# A nanobody against the GOLD domain strands of transmembrane emp24 domain-containing protein 1

A phenylalanine on a β-strand was the landmark of this site, with side chains from both the nanobody's framework and its CDR3 gathered around the ring. It belonged to the GOLD domain of transmembrane emp24 domain-containing protein 1 from Pongo abelii. Every structure described here, and every gain, loss or tie, was computed rather than measured.

Target sequence: KQCFYQSAPANASLETEYQVIGGAGLDVDFTLESPQGVLLVSESRKADGVHTVEPTEAGDYKLCFDNSFSTISEKLVFFELIF

Starting nanobody: QVQLVESGGGLVQAGGSLRLSCAASRYIENIYATAWFRRAPGKEREFVAAIVYSDDSTYYADSVKGRFTISRDHAKNTVSLQMNSLRPEDTAVYYCAIQAFYDDDGRRYNQVYWGQGTRVTVSA

Modelled complex:
């Protein structure tokens, strides 16, 4: 399981896109949490996903990827956050 | 700020070759991977190839395996995509993307940089 953060300003639009590029199975578990710890997205065994949060809260959003034996290096995952 | 510039696109006949290049306008720290994506008219963006900087591992979409090769020039910090045996189906705008991470205050943040795209047209 690997987690990353994306800072957001208040009252903006955040688009989260991820895509599994390499690794066995080509899927991952994905979660997105708000700066307050609210679980906004939970997806299991997906090869990709696109999610929009609007309006954002100020602070760090937390993205986690899990379906490997620990690291993104076993599954190459490309992910992007767009405001 | 940071701009990625693709080059090497153009018009080529089927069976021909092109070499795309991707360069950043400024140094980017802690690059995880550089990838190429493409978008054909009326289609969604699709993954083409990627190279992981820690060990130079390469990954390819099935549609391009054996024909395309991604590589890095460590001295120039550029990434290239050698495209051989081109087909009309390879016609698209090709984009490079760099995924980097940075750490701040005990947290790891993601940053992706995109190029403007270079057009590749493969005629029958």
């Amino acid at each position: 399981k690997q987690c990353f953060y994306q800072s957001a300003p208040a009252n903006a639009s955040l688009e989260t896109e991820y895509q599994v590029i390499g690794g066995a199975g080509l899927d991952v578990d994905f979660t997105l949490e708000s700066p307050q710890g609210v679980l906004l997205v939970s997806e299991s065994r997906k090869a990709d996903g696109v999610h929009t949060v609007e309006p954002t809260e100020a602070g760090d959003y937390k993205l986690c990827f899990d379906n490997s034996f620990s690291t993104i290096s076993e599954k190459l995952v490309f992910f992007e956050l767009i405001f | 700020q940071v701009q990625l510039v693709e080059s090497g696109g153009g018009l080529v006949q089927a069976g021909g070759s092109l070499r795309l290049s991707c360069a950043a306008s400024r140094y980017i720290e802690n690059i995880y991977a550089t990838a190429w994506f493409r978008r054909a008219p009326g289609k969604e963006r699709e993954f083409v190839a990627a190279i992981v900087y820690s060990d130079d591992s390469t990954y390819y979409a099935d549609s391009v395996k054996g024909r395309f090769t991604i590589s890095r020039d460590h001295a120039k910090n550029t990434v290239s995509l050698q495209m051989n045996s081109l087909r009309p189906e390879d016609t698209a705008v090709y984009y490079c993307a760099i995924q980097a991470f940075y750490d701040d205050d005990g947290r790891r943040y993601n940053q992706v940089y995109w190029g403007q795209g270079t057009r590749v047209t493969v005629s029958a």

Numbering runs sequentially along each chain, without an antibody scheme.

That phenylalanine, target Phe78, lay against binder Phe37, Ala97, Gln99, Val112 and Trp114. Target Ile21 and Leu76 offered a hydrophobic patch to binder Tyr32, Phe47, Val52 and Tyr59, while CDR3 reached target Phe4, Tyr5, Asp60 and Phe79. Each variant was made from, and compared with, the best design at that point, called the parent sequence.

## CDR3 and the target's aromatic rings

The first variant combined Tyr59→Gln in CDR2 with Gln99→Trp, Phe101→Met and Arg108→Val in CDR3, and predicted affinity fell. Trp99 added target Val77 to the glutamine's contacts with Phe78 and Phe79. However, Gln59 lost the tyrosine's contact with target Ile21, and Met101 kept target Phe4 but gave up Phe79. Val108 behaved like the arginine, resting on target Phe4 and hydrogen-bonding to Tyr5 through the main chain. Removing the aromatic rings may have cost more than tryptophan supplied, but the mutations were not separated.

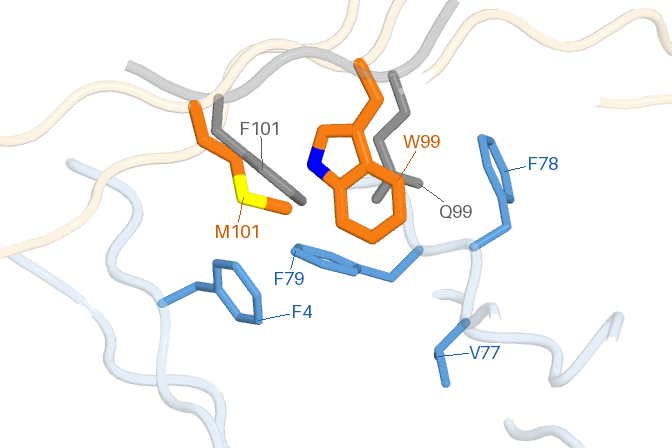
Gln99→Trp and Phe101→Met, with old side chains in gray, new ones in orange, and target Phe4, Val77, Phe78 and Phe79 in blue. Here and below, any dashes link polar atoms that lie close in one sampled model; the description keeps to bonds found in a majority of the models.

Gln99→Ile, alone, scored about level with the parent sequence. Isoleucine stayed against target Phe78 but no longer reached Phe79, and the nanobody shifted on the target. A purely hydrophobic side chain brought no evident advantage despite its aromatic neighbours, and the starting design was retained.

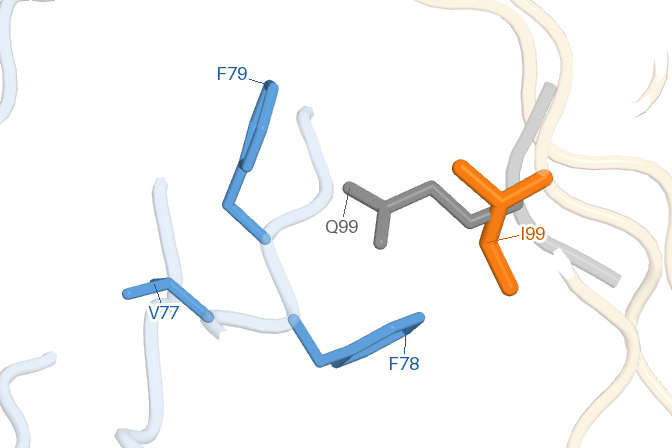
Gln99→Ile beside target Val77, Phe78 and Phe79.

## The Leu76 patch and the Phe4 strand

With Val52→Leu in CDR2, the modelled interaction got slightly stronger. Valine had sat against target Leu76, whereas the longer leucine only grazed it, so the contacts did not explain the gain. Leu52 was carried forward.

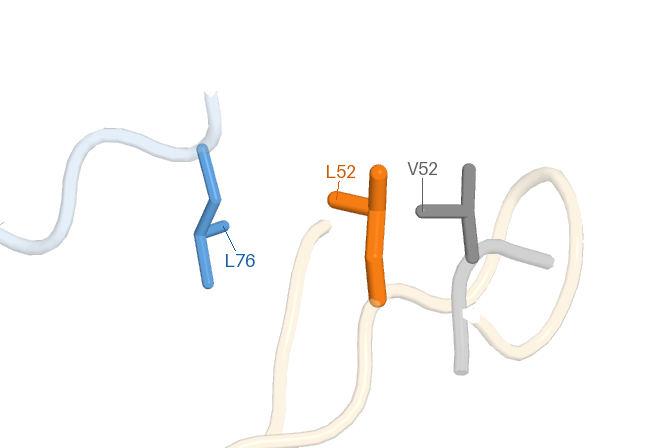
Val52→Leu next to target Leu76.

The reversion Leu52→Val, together with Phe101→Tyr, Asp104→Ser and Arg108→Leu in CDR3, came out behind in the prediction. Tyr101 made no lasting contact where phenylalanine had met target Phe4 and Phe79. Leu108 preserved the arginine's contacts, and position 104 stayed clear of the target. Val52 only brushed target Ile21 and Leu76, although binder Phe47 and Ala50 picked up target Gln19 and Ile21, respectively. The disengaged ring and the reversion were both plausible costs, and none of these mutations was kept.

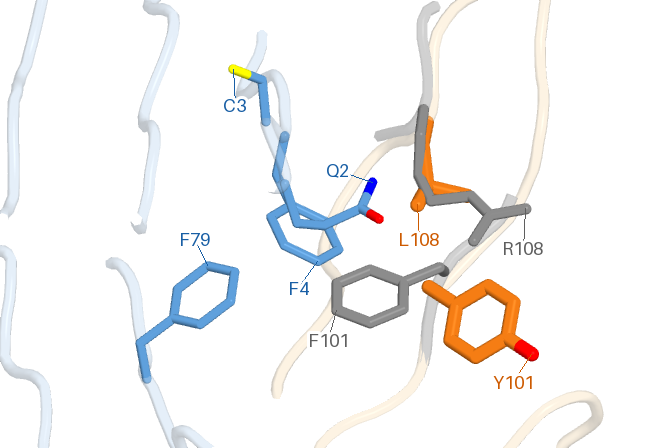
Arg108→Leu and Phe101→Tyr with target Gln2, Cys3, Phe4 and Phe79.

Ala33→Phe in CDR1 was paired with Gln111→Arg in CDR3, and predicted affinity rose. Alanine had made no steady contact, but the phenyl ring reached target Ile21, Leu76, Val77 and Phe78, linking the hydrophobic patch to the central phenylalanine. Other contacts rearranged: binder Tyr32 replaced Phe101 against target Phe4, binder Asn110 reached target Leu81, and binder Tyr59 left target Ile21.

Position 111 engaged the target neither before nor after, so burial of nonpolar surface by Phe33 was the likelier explanation, though neither mutation was tested alone. Both entered the parent sequence.

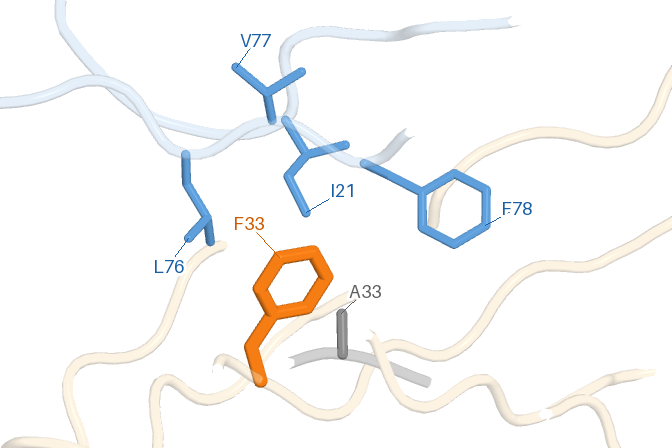
Ala33→Phe among target Ile21, Leu76, Val77 and Phe78.

A CDR3 variant carrying Phe101→His, Asp104→Ser, Arg108→Leu and Tyr109→Ile came out slightly ahead in the prediction. His101 restored the contact with target Phe4. Leu108 added target Gln2 while keeping Phe4 and the main-chain bond to Tyr5, and Ser104 remained off the interface. Ile109 surrendered the tyrosine's packing and hydrogen bond with target Asp60, and only skimmed Phe4 and Tyr5.

Elsewhere, binder Gln99 gained a hydrogen bond to the backbone of target Val77, and binder Tyr32 returned from Phe4 to Leu76. Binder Asn110 gained target Phe4 but lost Leu81 and a main-chain bond to Tyr5. The small net gain probably reflected these competing changes, and the whole set was carried forward.

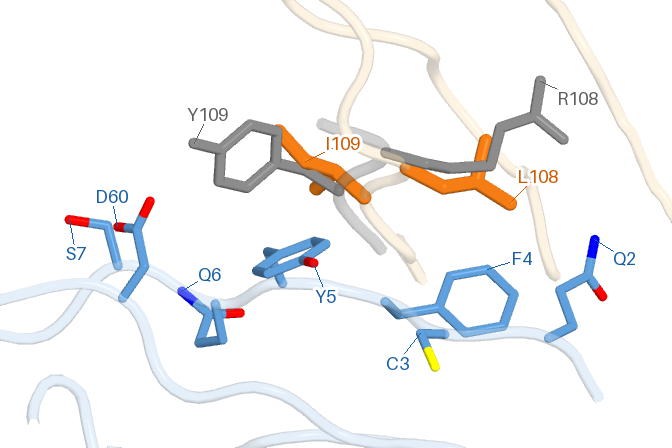
Arg108→Leu and Tyr109→Ile along target Gln2 to Ser7, with target Asp60.

Tyr32→Ala in CDR1 left predicted affinity essentially unchanged. The ring's contact with target Leu76 disappeared, while binder Ala97 and Gln99 settled against target Phe78. The tyrosine seemed dispensable, perhaps because binder Phe33 and Tyr59 also covered Leu76, but the parent sequence kept it.

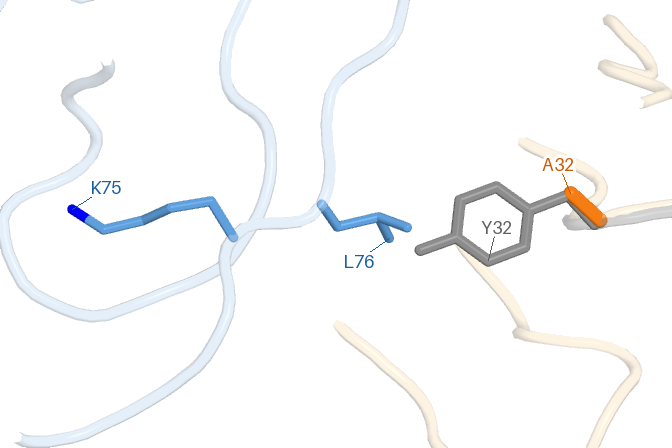
Tyr32→Ala near target Lys75 and Leu76.

Tyr53→Trp in CDR2 with Leu108→Lys in CDR3 produced a near tie in the prediction and was not adopted. Neither aromatic residue at 53 engaged the target. Lysine exchanged leucine's packing against target Gln2 for a hydrogen bond, retaining Phe4 and the bond to Tyr5. That main-chain bond had now persisted with arginine, valine, leucine and lysine, as expected of an interaction that uses no side-chain atoms.

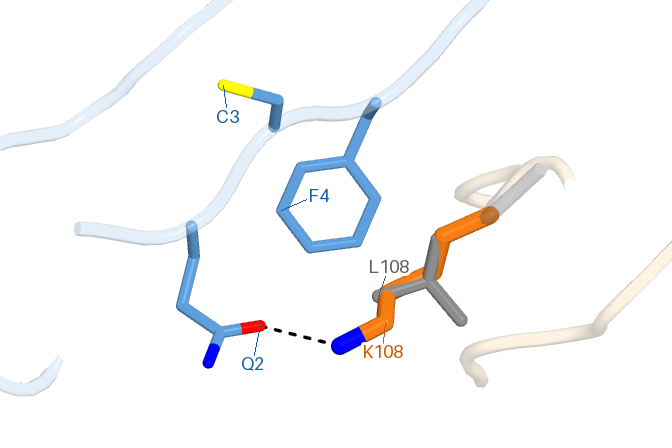
Leu108→Lys beside target Gln2, Cys3 and Phe4.

## Around target Tyr5 and Asp60

Arg107→Tyr in CDR3 made the modelled interaction slightly weaker. Both side chains lay against target Tyr5, but the neutral phenol could not reproduce arginine's salt bridge to target Asp60. This suggested a modest contribution from the charge pair, and Arg107 stayed.

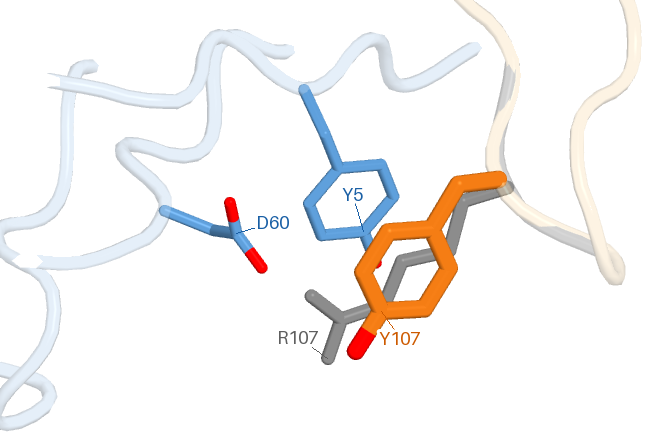
Arg107→Tyr with target Tyr5 and Asp60.

When Arg107→Tyr was joined by His101→Gln, Asp105→Gly and Ile109→Tyr, the variant scored below the parent sequence and was dropped. The salt bridge was again absent, and the restored Tyr109 leaned on target Tyr5 without recovering its earlier bond to Asp60. Gln101 still met target Phe4, while binder Gln99 moved its packing from target Phe79 to Phe78. Position 105 had no steady contact in either form, although glycine could have loosened the loop. The missing bridge probably explained only part of the loss.

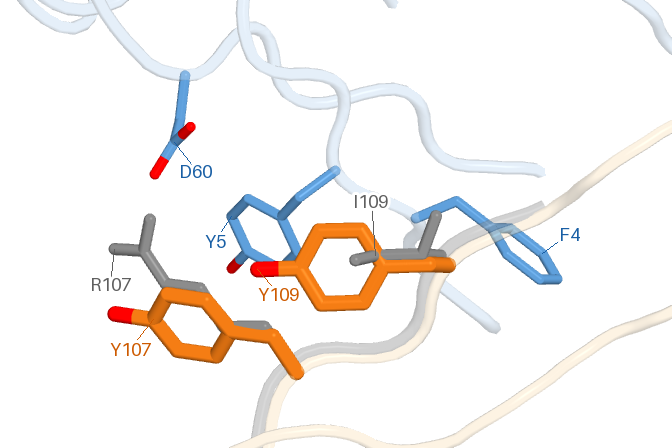
Arg107→Tyr and Ile109→Tyr near target Phe4, Tyr5 and Asp60.

## The target backbone from Val77 to Phe79

Combining Tyr32→Ala with Asn110→Gln in CDR3 lowered predicted affinity, so the parent sequence stood. Ala32 again lost target Leu76. Gln110, like asparagine, touched target Phe4 and Phe79 and hydrogen-bonded to the Phe79 backbone, while framework Arg45 switched its salt bridge from target Glu17 to Glu80. Since Tyr32→Ala alone had been neutral, suspicion fell on position 110. Its own contacts did not explain the loss, though an extra methylene might have strained the fit.

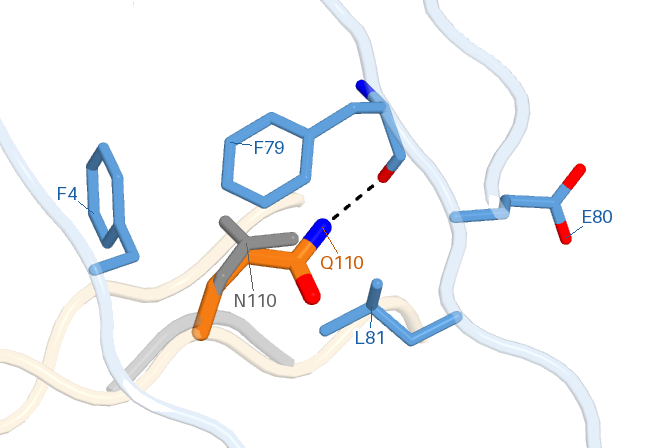
Asn110→Gln among target Phe4, Phe79, Glu80 and Leu81.

Phe33→Thr in CDR1 with Gln99→Glu in CDR3 came out far behind in the prediction and was discarded. The small, polar threonine made only a glancing contact with target Leu76, abandoning Ile21, Val77 and Phe78. Glu99 lay against target Phe78 without the glutamine's hydrogen bonds to the Val77 and Phe79 backbone. A charged carboxylate cannot donate hydrogen bonds as an amide can, and is costly to bury. Either mutation could have done substantial damage.

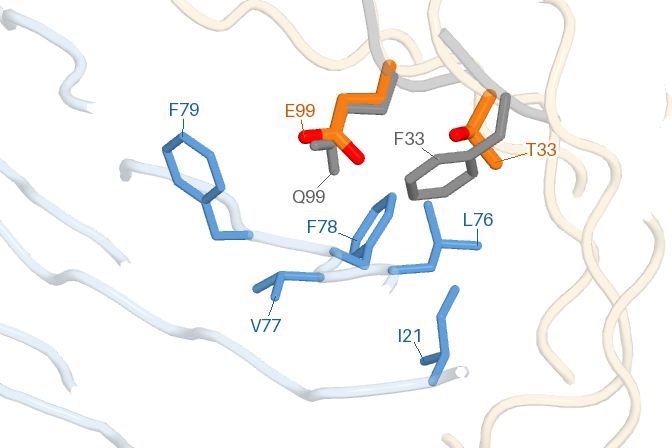
Gln99→Glu and Phe33→Thr with target Ile21 and Leu76 to Phe79.

With Gln99→Arg alone, predicted affinity fell steeply. Arginine kept the bond to the target Val77 backbone and still touched Phe79, but lost the Phe79 backbone bond. Binder His101 and Asn110 both came away from target Phe4, and binder Tyr32 left target Leu76 to hydrogen-bond with Gln2. The long, charged side chain apparently disturbed its neighbours, and glutamine was retained. Isoleucine had been tolerated here, but it was compact and uncharged, and had replaced a glutamine not yet making those bonds.

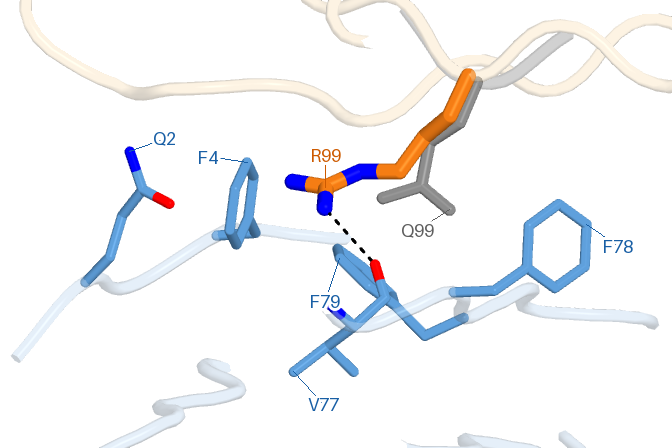
Gln99→Arg with target Gln2, Phe4, Val77, Phe78 and Phe79.

For the CDR3 pair His101→Leu and Asn110→Arg, the modelled interaction got much weaker, and neither was kept. Leu101 maintained the contact with target Phe4. Arg110 still touched target Phe4 and Phe79, but moved its hydrogen bond from the Phe79 backbone to that of Val77. Binder Gln99 lost its bonds to both, along with its packing against Phe79. Arginine may have displaced it from the strand, although a contribution from Leu101 could not be excluded.

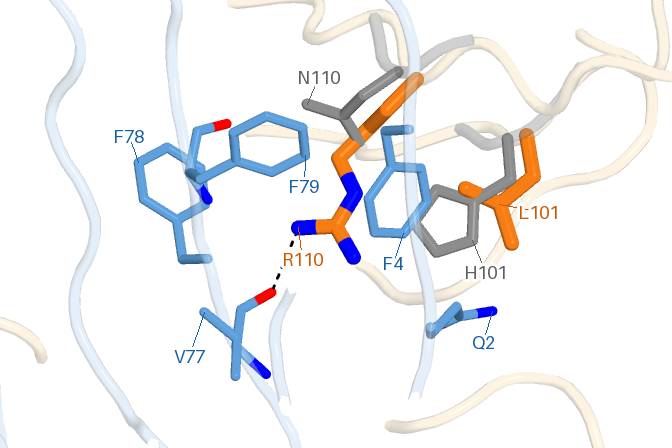
Asn110→Arg and His101→Leu beside target Gln2, Phe4 and Val77 to Phe79.

## The interface as a whole

The best design carried Ala33→Phe, Val52→Leu, Phe101→His, Asp104→Ser, Arg108→Leu, Tyr109→Ile and Gln111→Arg. It scored far above the starting nanobody in the prediction, with moderate confidence in its modelled interface.

Best design: QVQLVESGGGLVQAGGSLRLSCAASRYIENIYFTAWFRRAPGKEREFVAAILYSDDSTYYADSVKGRFTISRDHAKNTVSLQMNSLRPEDTAVYYCAIQAHYDSDGRLINRVYWGQGTRVTVSA

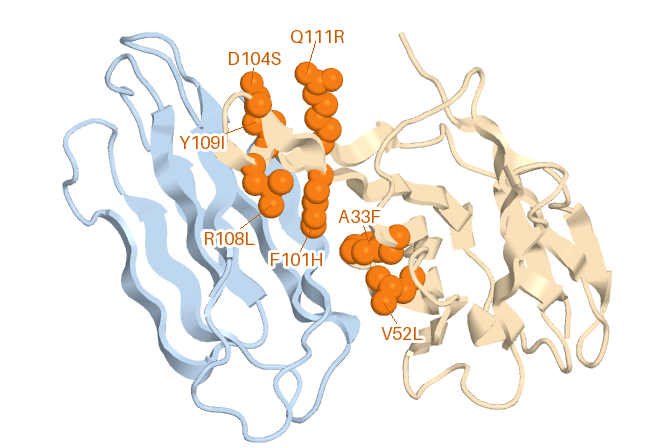
The final complex, with the target in pale blue, the nanobody in pale orange, and side chains that differ from the start as orange spheres.

The predictions favored broad hydrophobic cover of target Ile21, Leu76, Val77 and Phe78, with an aromatic ring at binder position 33 supported by Phe37, Phe47, Tyr59, Val112 and Trp114. Beside that surface, they favored neutral amides sized to meet the target backbone, namely binder Gln99 and Asn110. Binder Arg107 against target Asp60 appeared modestly useful, whereas binder Arg45, paired with target Glu17, was never mutated. Position 108 held its main-chain bond to target Tyr5 with varied side chains, and binder Tyr32 seemed optional.

The changes to avoid, on these estimates, were a charged residue at 99, a longer side chain at 110 and a small polar residue at 33, although of these only arginine at 99 was tested in isolation.